# Mutations in a minibinder against an archaeal DUF433 domain-containing protein

The target was a DUF433 domain-containing protein from Archaea.

Target sequence: MNVKELITIDPDVCFGKPHIKGTRIKVSFILELVSSGWTIKQILQEYNHLYREQVIACLIYAGHVVDIYEGKVEISNEI

Starting binder sequence: SDQETYEFLADKARSLAKLIKRLAPNDPKVVNYVNDLEKELEKVENSDDTTLEKIVKAAIIVIKLLKALKKVIAALAQ

A model of the two together, with the target as the first chain:
Amino acid sequence: MNVKELITIDPDVCFGKPHIKGTRIKVSFILELVSSGWTIKQILQEYNHLYREQVIACLIYAGHVVDIYEGKVEISNEI
Amino acid sequence: SDQETYEFLADKARSLAKLIKRLAPNDPKVVNYVNDLEKELEKVENSDDTTLEKIVKAAIIVIKLLKALKKVIAALAQ
């Protein structure tokens, strides 16, 4: 799965927040649903224009955010 | 694959837990919270859940750890 093919950042869409390409659904919105106890099946039933890989890409994107934060902290702490 | 996705998220959760404890080693509320999330991840790893269910649970743990890290960074910036 290539997350960069499914998730995009466009300054004219969602105020430049990461979103599912071709939609106005933010990554953060999917992450909030999951954190509130929604299953992937429930998300796909309610947002039936989405498919499984788009939802999983949002979850993988959360993992990539870890890399960004680790880089910021390592720079400030590793002088 | 789903197994690779799970492993990626679990690895990032463990990495993030270590980082938070390195940044706030003397804050028992933070350290205990992070330790509890590490225990939760171990339970996910050893559970009978499907791989897709494990992906969701690992992602929730990553999200919780990211929120904790954000609070720790904000506190250090004061």

All structures and outcomes described here were computed, not measured.

## F8->P

In the starting design, which served as the initial reference, F8 of binder helix 1 lay against target I60, G63 and H64. Of the two, the reference and the F8->P candidate, the better predicted binder was the reference. The candidate could not be placed reliably on the target. Proline probably both removed a broad packing surface and disturbed the helix.

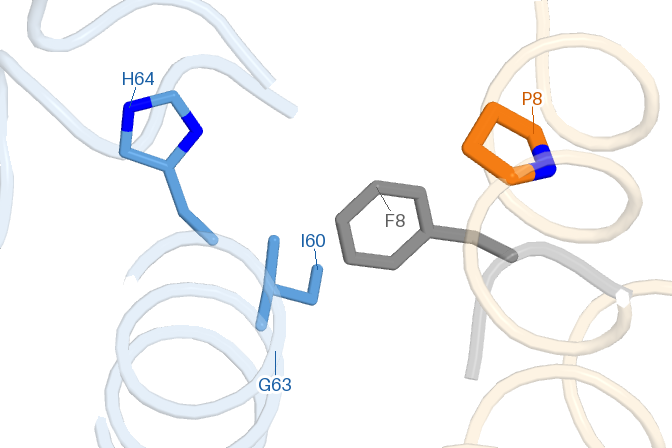
F8->P is shown with the old side chain in gray, the new one in orange, and target I60, G63 and H64 in blue. Here and below, any dashes link polar atoms that lie close in one sampled model; only those that persist from model to model count as bonds in the text.

## S15->L

Binder S15, in helix 1, formed a hydrogen bond with target E70. Swapping in leucine was predicted to weaken binding. No dependable model of the complex emerged, but a leucine side chain cannot form hydrogen bonds and was probably a poor neighbor for the carboxylate.

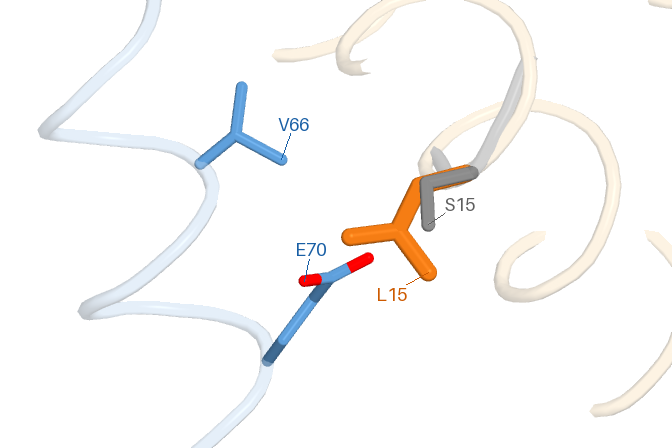
S15->L is overlaid on the reference pose beside target V66 and E70.

## S15->K

This candidate replaced the same serine, the partner of target E70, with lysine. It roughly matched the reference in predicted binding and was not kept. K15 rested against E70 without a modelled salt bridge, suggesting that another polar residue compatible with the acid could stand in for serine.

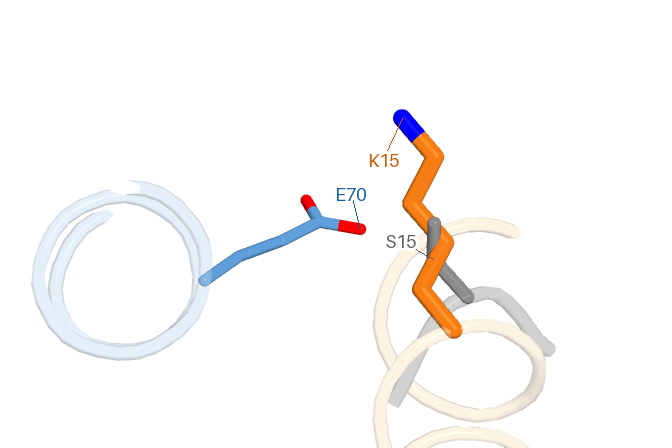
S15->K is shown with target E70.

## D2->R

Binder D2, at the start of helix 1, made a salt bridge with target R52. Between the reference and the D2->R candidate, the prediction favored the reference. The candidate's position on the target was uncertain. Reversing the charge likely turned attraction to R52 into repulsion.

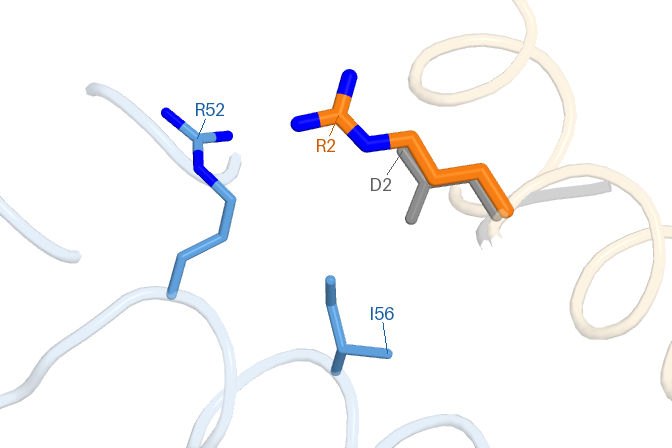
D2->R is shown near target R52 and I56.

## K12->I

Binder K12, in helix 1, contacted target G63 and V66 and formed a salt bridge with D67. Introducing isoleucine left a weaker predicted binder, with no well-defined bound arrangement. Lysine offers both a hydrocarbon stem and a charged tip, and the shorter, uncharged isoleucine presumably could not do both jobs.

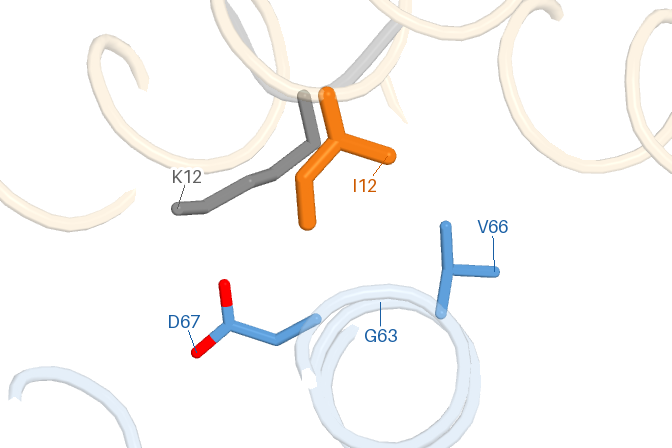
K12->I is shown with target G63, V66 and D67.

## K12->R + L66->Y

Arginine replaced binder K12, the partner of target D67, while tyrosine replaced binder L66, which sat in helix 3 against target V65, V66 and Y69. This candidate underperformed the reference in predicted binding and yielded no trustworthy complex. Arginine preserved the charge, so crowding by the tyrosine ring was a plausible cause, but neither mutation was tested alone.

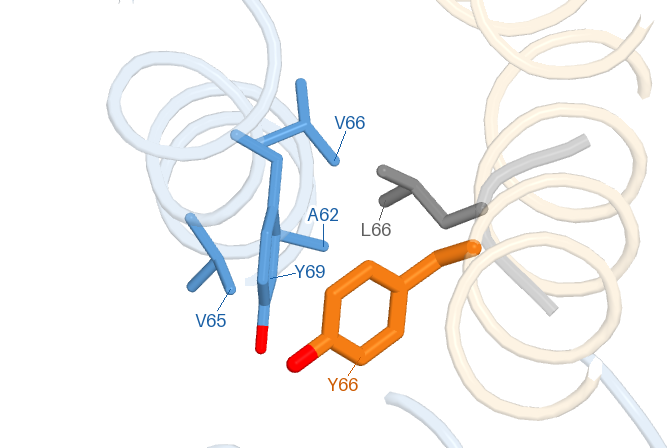
L66->Y is shown among target A62, V65, V66 and Y69.

## K70->R + I73->L

In binder helix 3, K70 had no consistent target partner, whereas I73 touched target Y69 and V73. Of the reference and the K70->R + I73->L candidate, the better predicted binder was the candidate, which became the new reference.

Both R70 and L73 lay against Y69, and L73 did not retain the V73 contact. Fuller packing around the tyrosine ring may have accounted for the gain, although this comparison did not separate the two mutations.

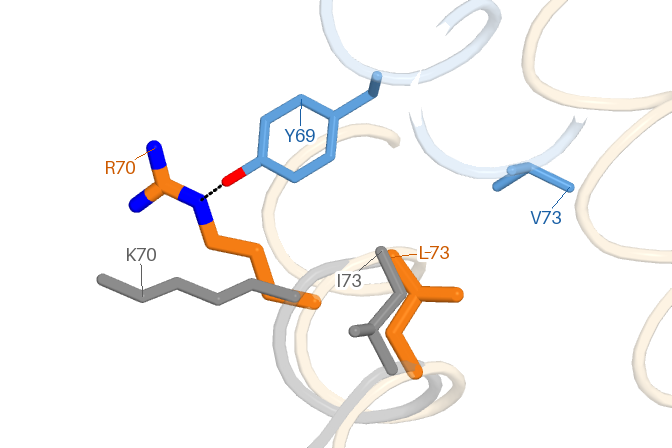
K70->R + I73->L is shown with target Y69 and V73.

## L52->E

Binder L52, early in helix 3, made nonpolar contacts with target I40 and I56. Swapping in glutamate produced a much stronger predicted binder, and the mutation was carried forward.

E52 kept the I40 contact, gave up I56 and formed a salt bridge with target R52. Glutamate probably suited this boundary between nonpolar and charged surface because its methylene groups could still pack while its carboxylate paired with the arginine.

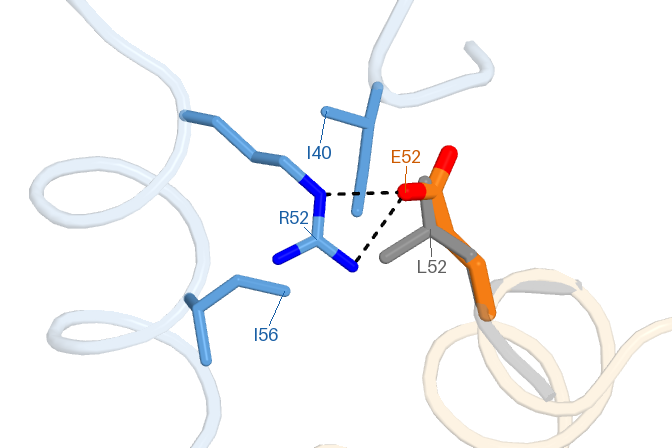
Binder L52->E is shown with target I40, R52 and I56.

## L9->P + S15->N

In binder helix 1, L9 touched target L59, and S15 hydrogen-bonded to target E70. The candidate carrying L9->P + S15->N fell far below the reference in predicted binding and had no reliable placement. A proline within the helix was the likelier cause, since it cannot donate a backbone hydrogen bond, but the asparagine may also have contributed.

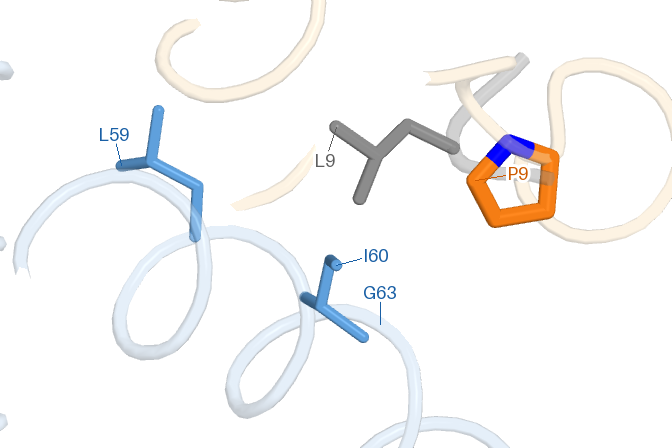
L9->P is overlaid on the reference pose beside target L59, I60 and G63.

## S15->Y

Tyrosine replaced binder S15, whose hydroxyl bonded to target E70. Of the two designs, the reference was predicted to bind better. Y15 leaned on target V66 and E70, but the hydrogen bond disappeared, as did the contact between binder L19 and E70. As with leucine, a bulky, largely nonpolar group seemed a poor substitute for a polar partner to the acid.

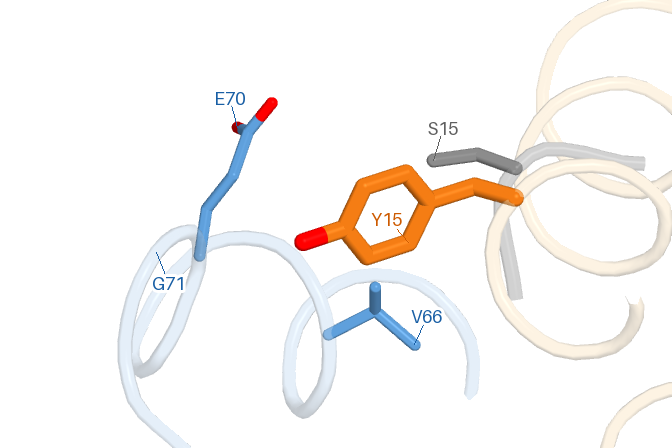
S15->Y is shown with target V66, E70 and G71.

## R70->K

Binder R70 rested against target Y69. Restoring lysine left predicted binding about the same, and the reference retained arginine. K70 made no persistent target contact, and binder L66 also lost touch with Y69. These losses cost little, which suggested that I73->L had supplied most of the earlier paired gain.

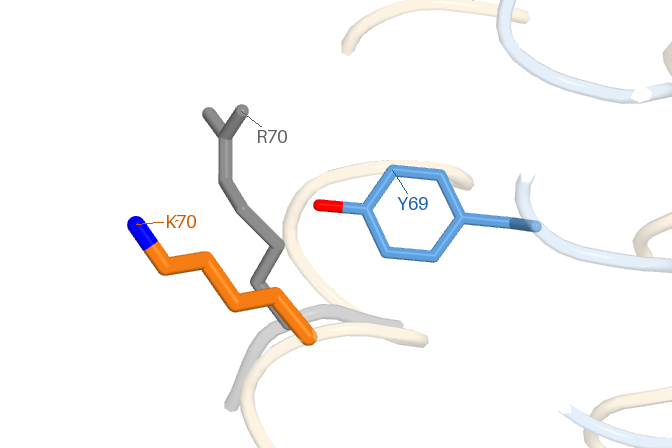
R70->K is shown beside target Y69.

## F8->E + L19->D

Two acids entered binder helix 1: glutamate for F8, which covered target I60, G63 and H64, and aspartate for L19, which touched target E70 and V73. This candidate greatly underperformed the reference in predicted binding, and its bound position was unresolved. Loss of nonpolar packing and repulsion between binder D19 and target E70 were both plausible, but their shares were unknown.

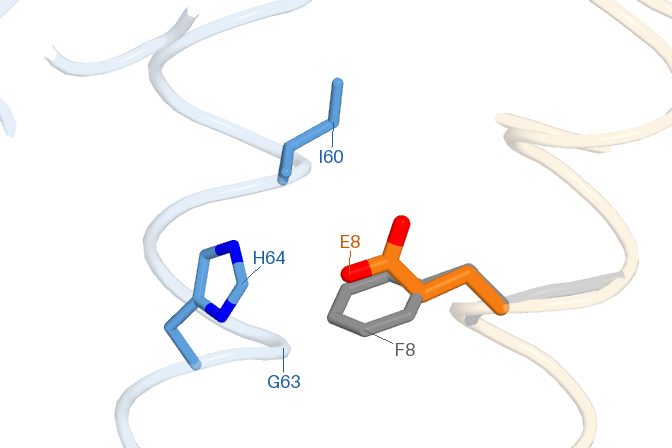
F8->E is overlaid on the reference pose with target I60, G63 and H64.

## L66->K

Binder L66 nestled against target V65, V66 and Y69. Between the reference and the L66->K candidate, the reference was by far the better predicted binder. No credible complex was obtained. Lysine would have had to bury its charge among valines and an aromatic ring, probably at a high desolvation cost.

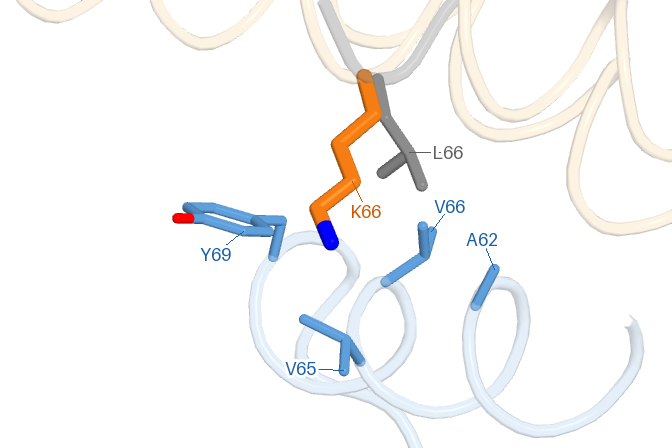
Binder L66->K is shown among target A62, V65, V66 and Y69.

## F8->Q

The ring of binder F8 spanned target I60, G63 and H64. Substituting glutamine left a much weaker predicted binder that could not be positioned with confidence. Glutamine is neutral and comfortable in helices, so the loss pointed to the ring itself, which likely filled the hollow left by the target glycine.

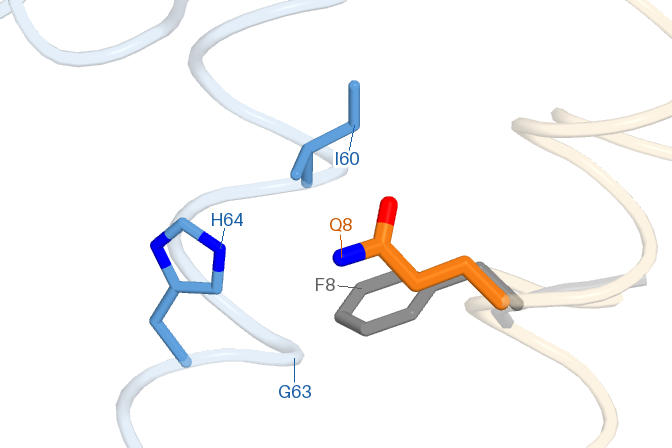
F8->Q is shown facing target I60, G63 and H64.

## F8->N + T51->V

Asparagine replaced binder F8 over target I60, G63 and H64, and valine replaced binder T51, a helix 3 residue with no regular target partner. The candidate trailed the reference by a wide margin in predicted binding. Neither new residue engaged the target consistently, and binder R70 lost its contact with target Y69. Removal of the ring was the probable cause, given the other F8 candidates, although T51->V was not tested alone.

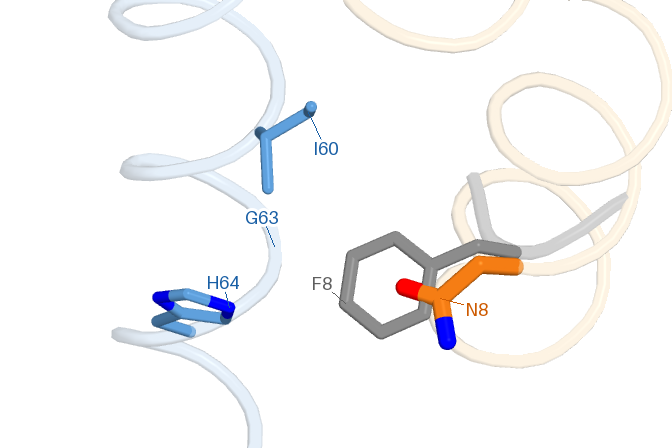
F8->N is shown with target I60, G63 and H64.

## V62->I

Binder V62, in helix 3, touched target A62. Of the reference and the V62->I candidate, the better predicted binder was the candidate, which became the reference. I62 still met A62, while binder R70 lost contact with target Y69. The contacts alone did not explain the gain, though the extra carbon may have filled space beside the small alanine.

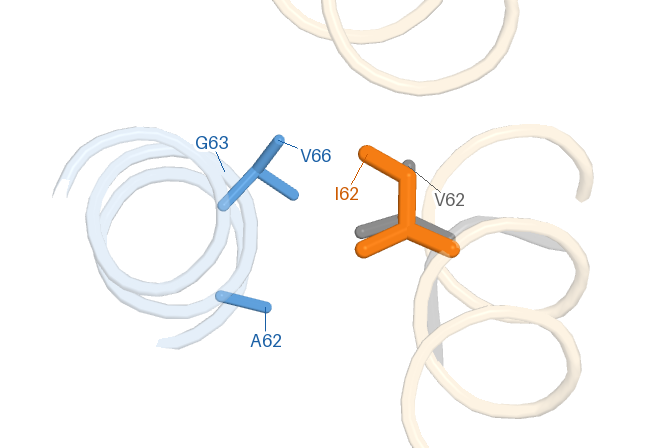
Binder V62->I is shown with target A62, G63 and V66.

## I60->V

Binder I60, in helix 3, lay against target V34. Swapping in valine strengthened predicted binding, and the mutation was kept. V60 maintained the contact, and binder V56 now reached V34 as well. The smaller side chain may have allowed this stretch of helix to settle closer to the target.

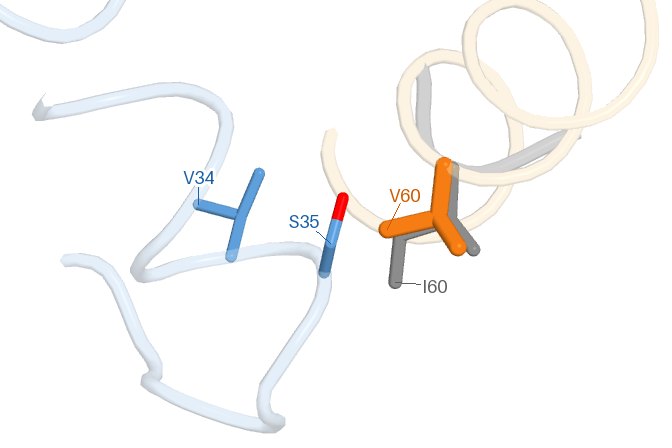
Binder I60->V is shown beside target V34 and S35.

## L52->E + I60->V + V62->I + K70->R + I73->L

The best design overall combined these five mutations. It was predicted to bind far better than the starting design, and its interface was modelled with confidence.

Final binder sequence: SDQETYEFLADKARSLAKLIKRLAPNDPKVVNYVNDLEKELEKVENSDDTTEEKIVKAAVIIIKLLKALRKVLAALAQ

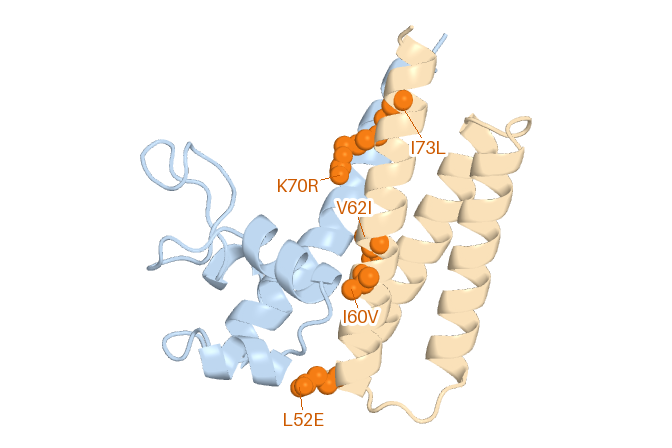
The final complex is shown with the target in pale blue, the binder in pale orange, and side chains that differ from the start as orange spheres.

The predictions favored a nonpolar face built from binder helices 1 and 3, bordered by polar partners for the target's charges. In helix 1, they favored phenylalanine at position 8, over target I60, G63 and H64. Binder T5 also touched target I60, and binder L16, L19 and L23 extended the packing across target V66, E70 and V73. The preferred polar residues were an acid at binder position 2 for target R52, lysine at 12 for target D67, and serine at 15 for target E70, where lysine was also tolerated.

In helix 3, the predictions strongly favored glutamate at position 52, reaching both target I40 and R52. Further along, they favored closely fitted aliphatic side chains: valine at 60 against target V34, isoleucine at 62 against target A62, and leucines at 66 and probably 73 around target Y69. Binder V56, A59, I63 and L69 completed this face but were not varied. Binder R70 touched Y69 in the final model, although lysine had served about as well when tested.

The predictions disfavored proline within helix 1, polar replacements for binder F8, charge reversal at position 2, isoleucine in place of the salt-bridging lysine at 12, bulky uncharged residues at 15, and a buried charge at 66.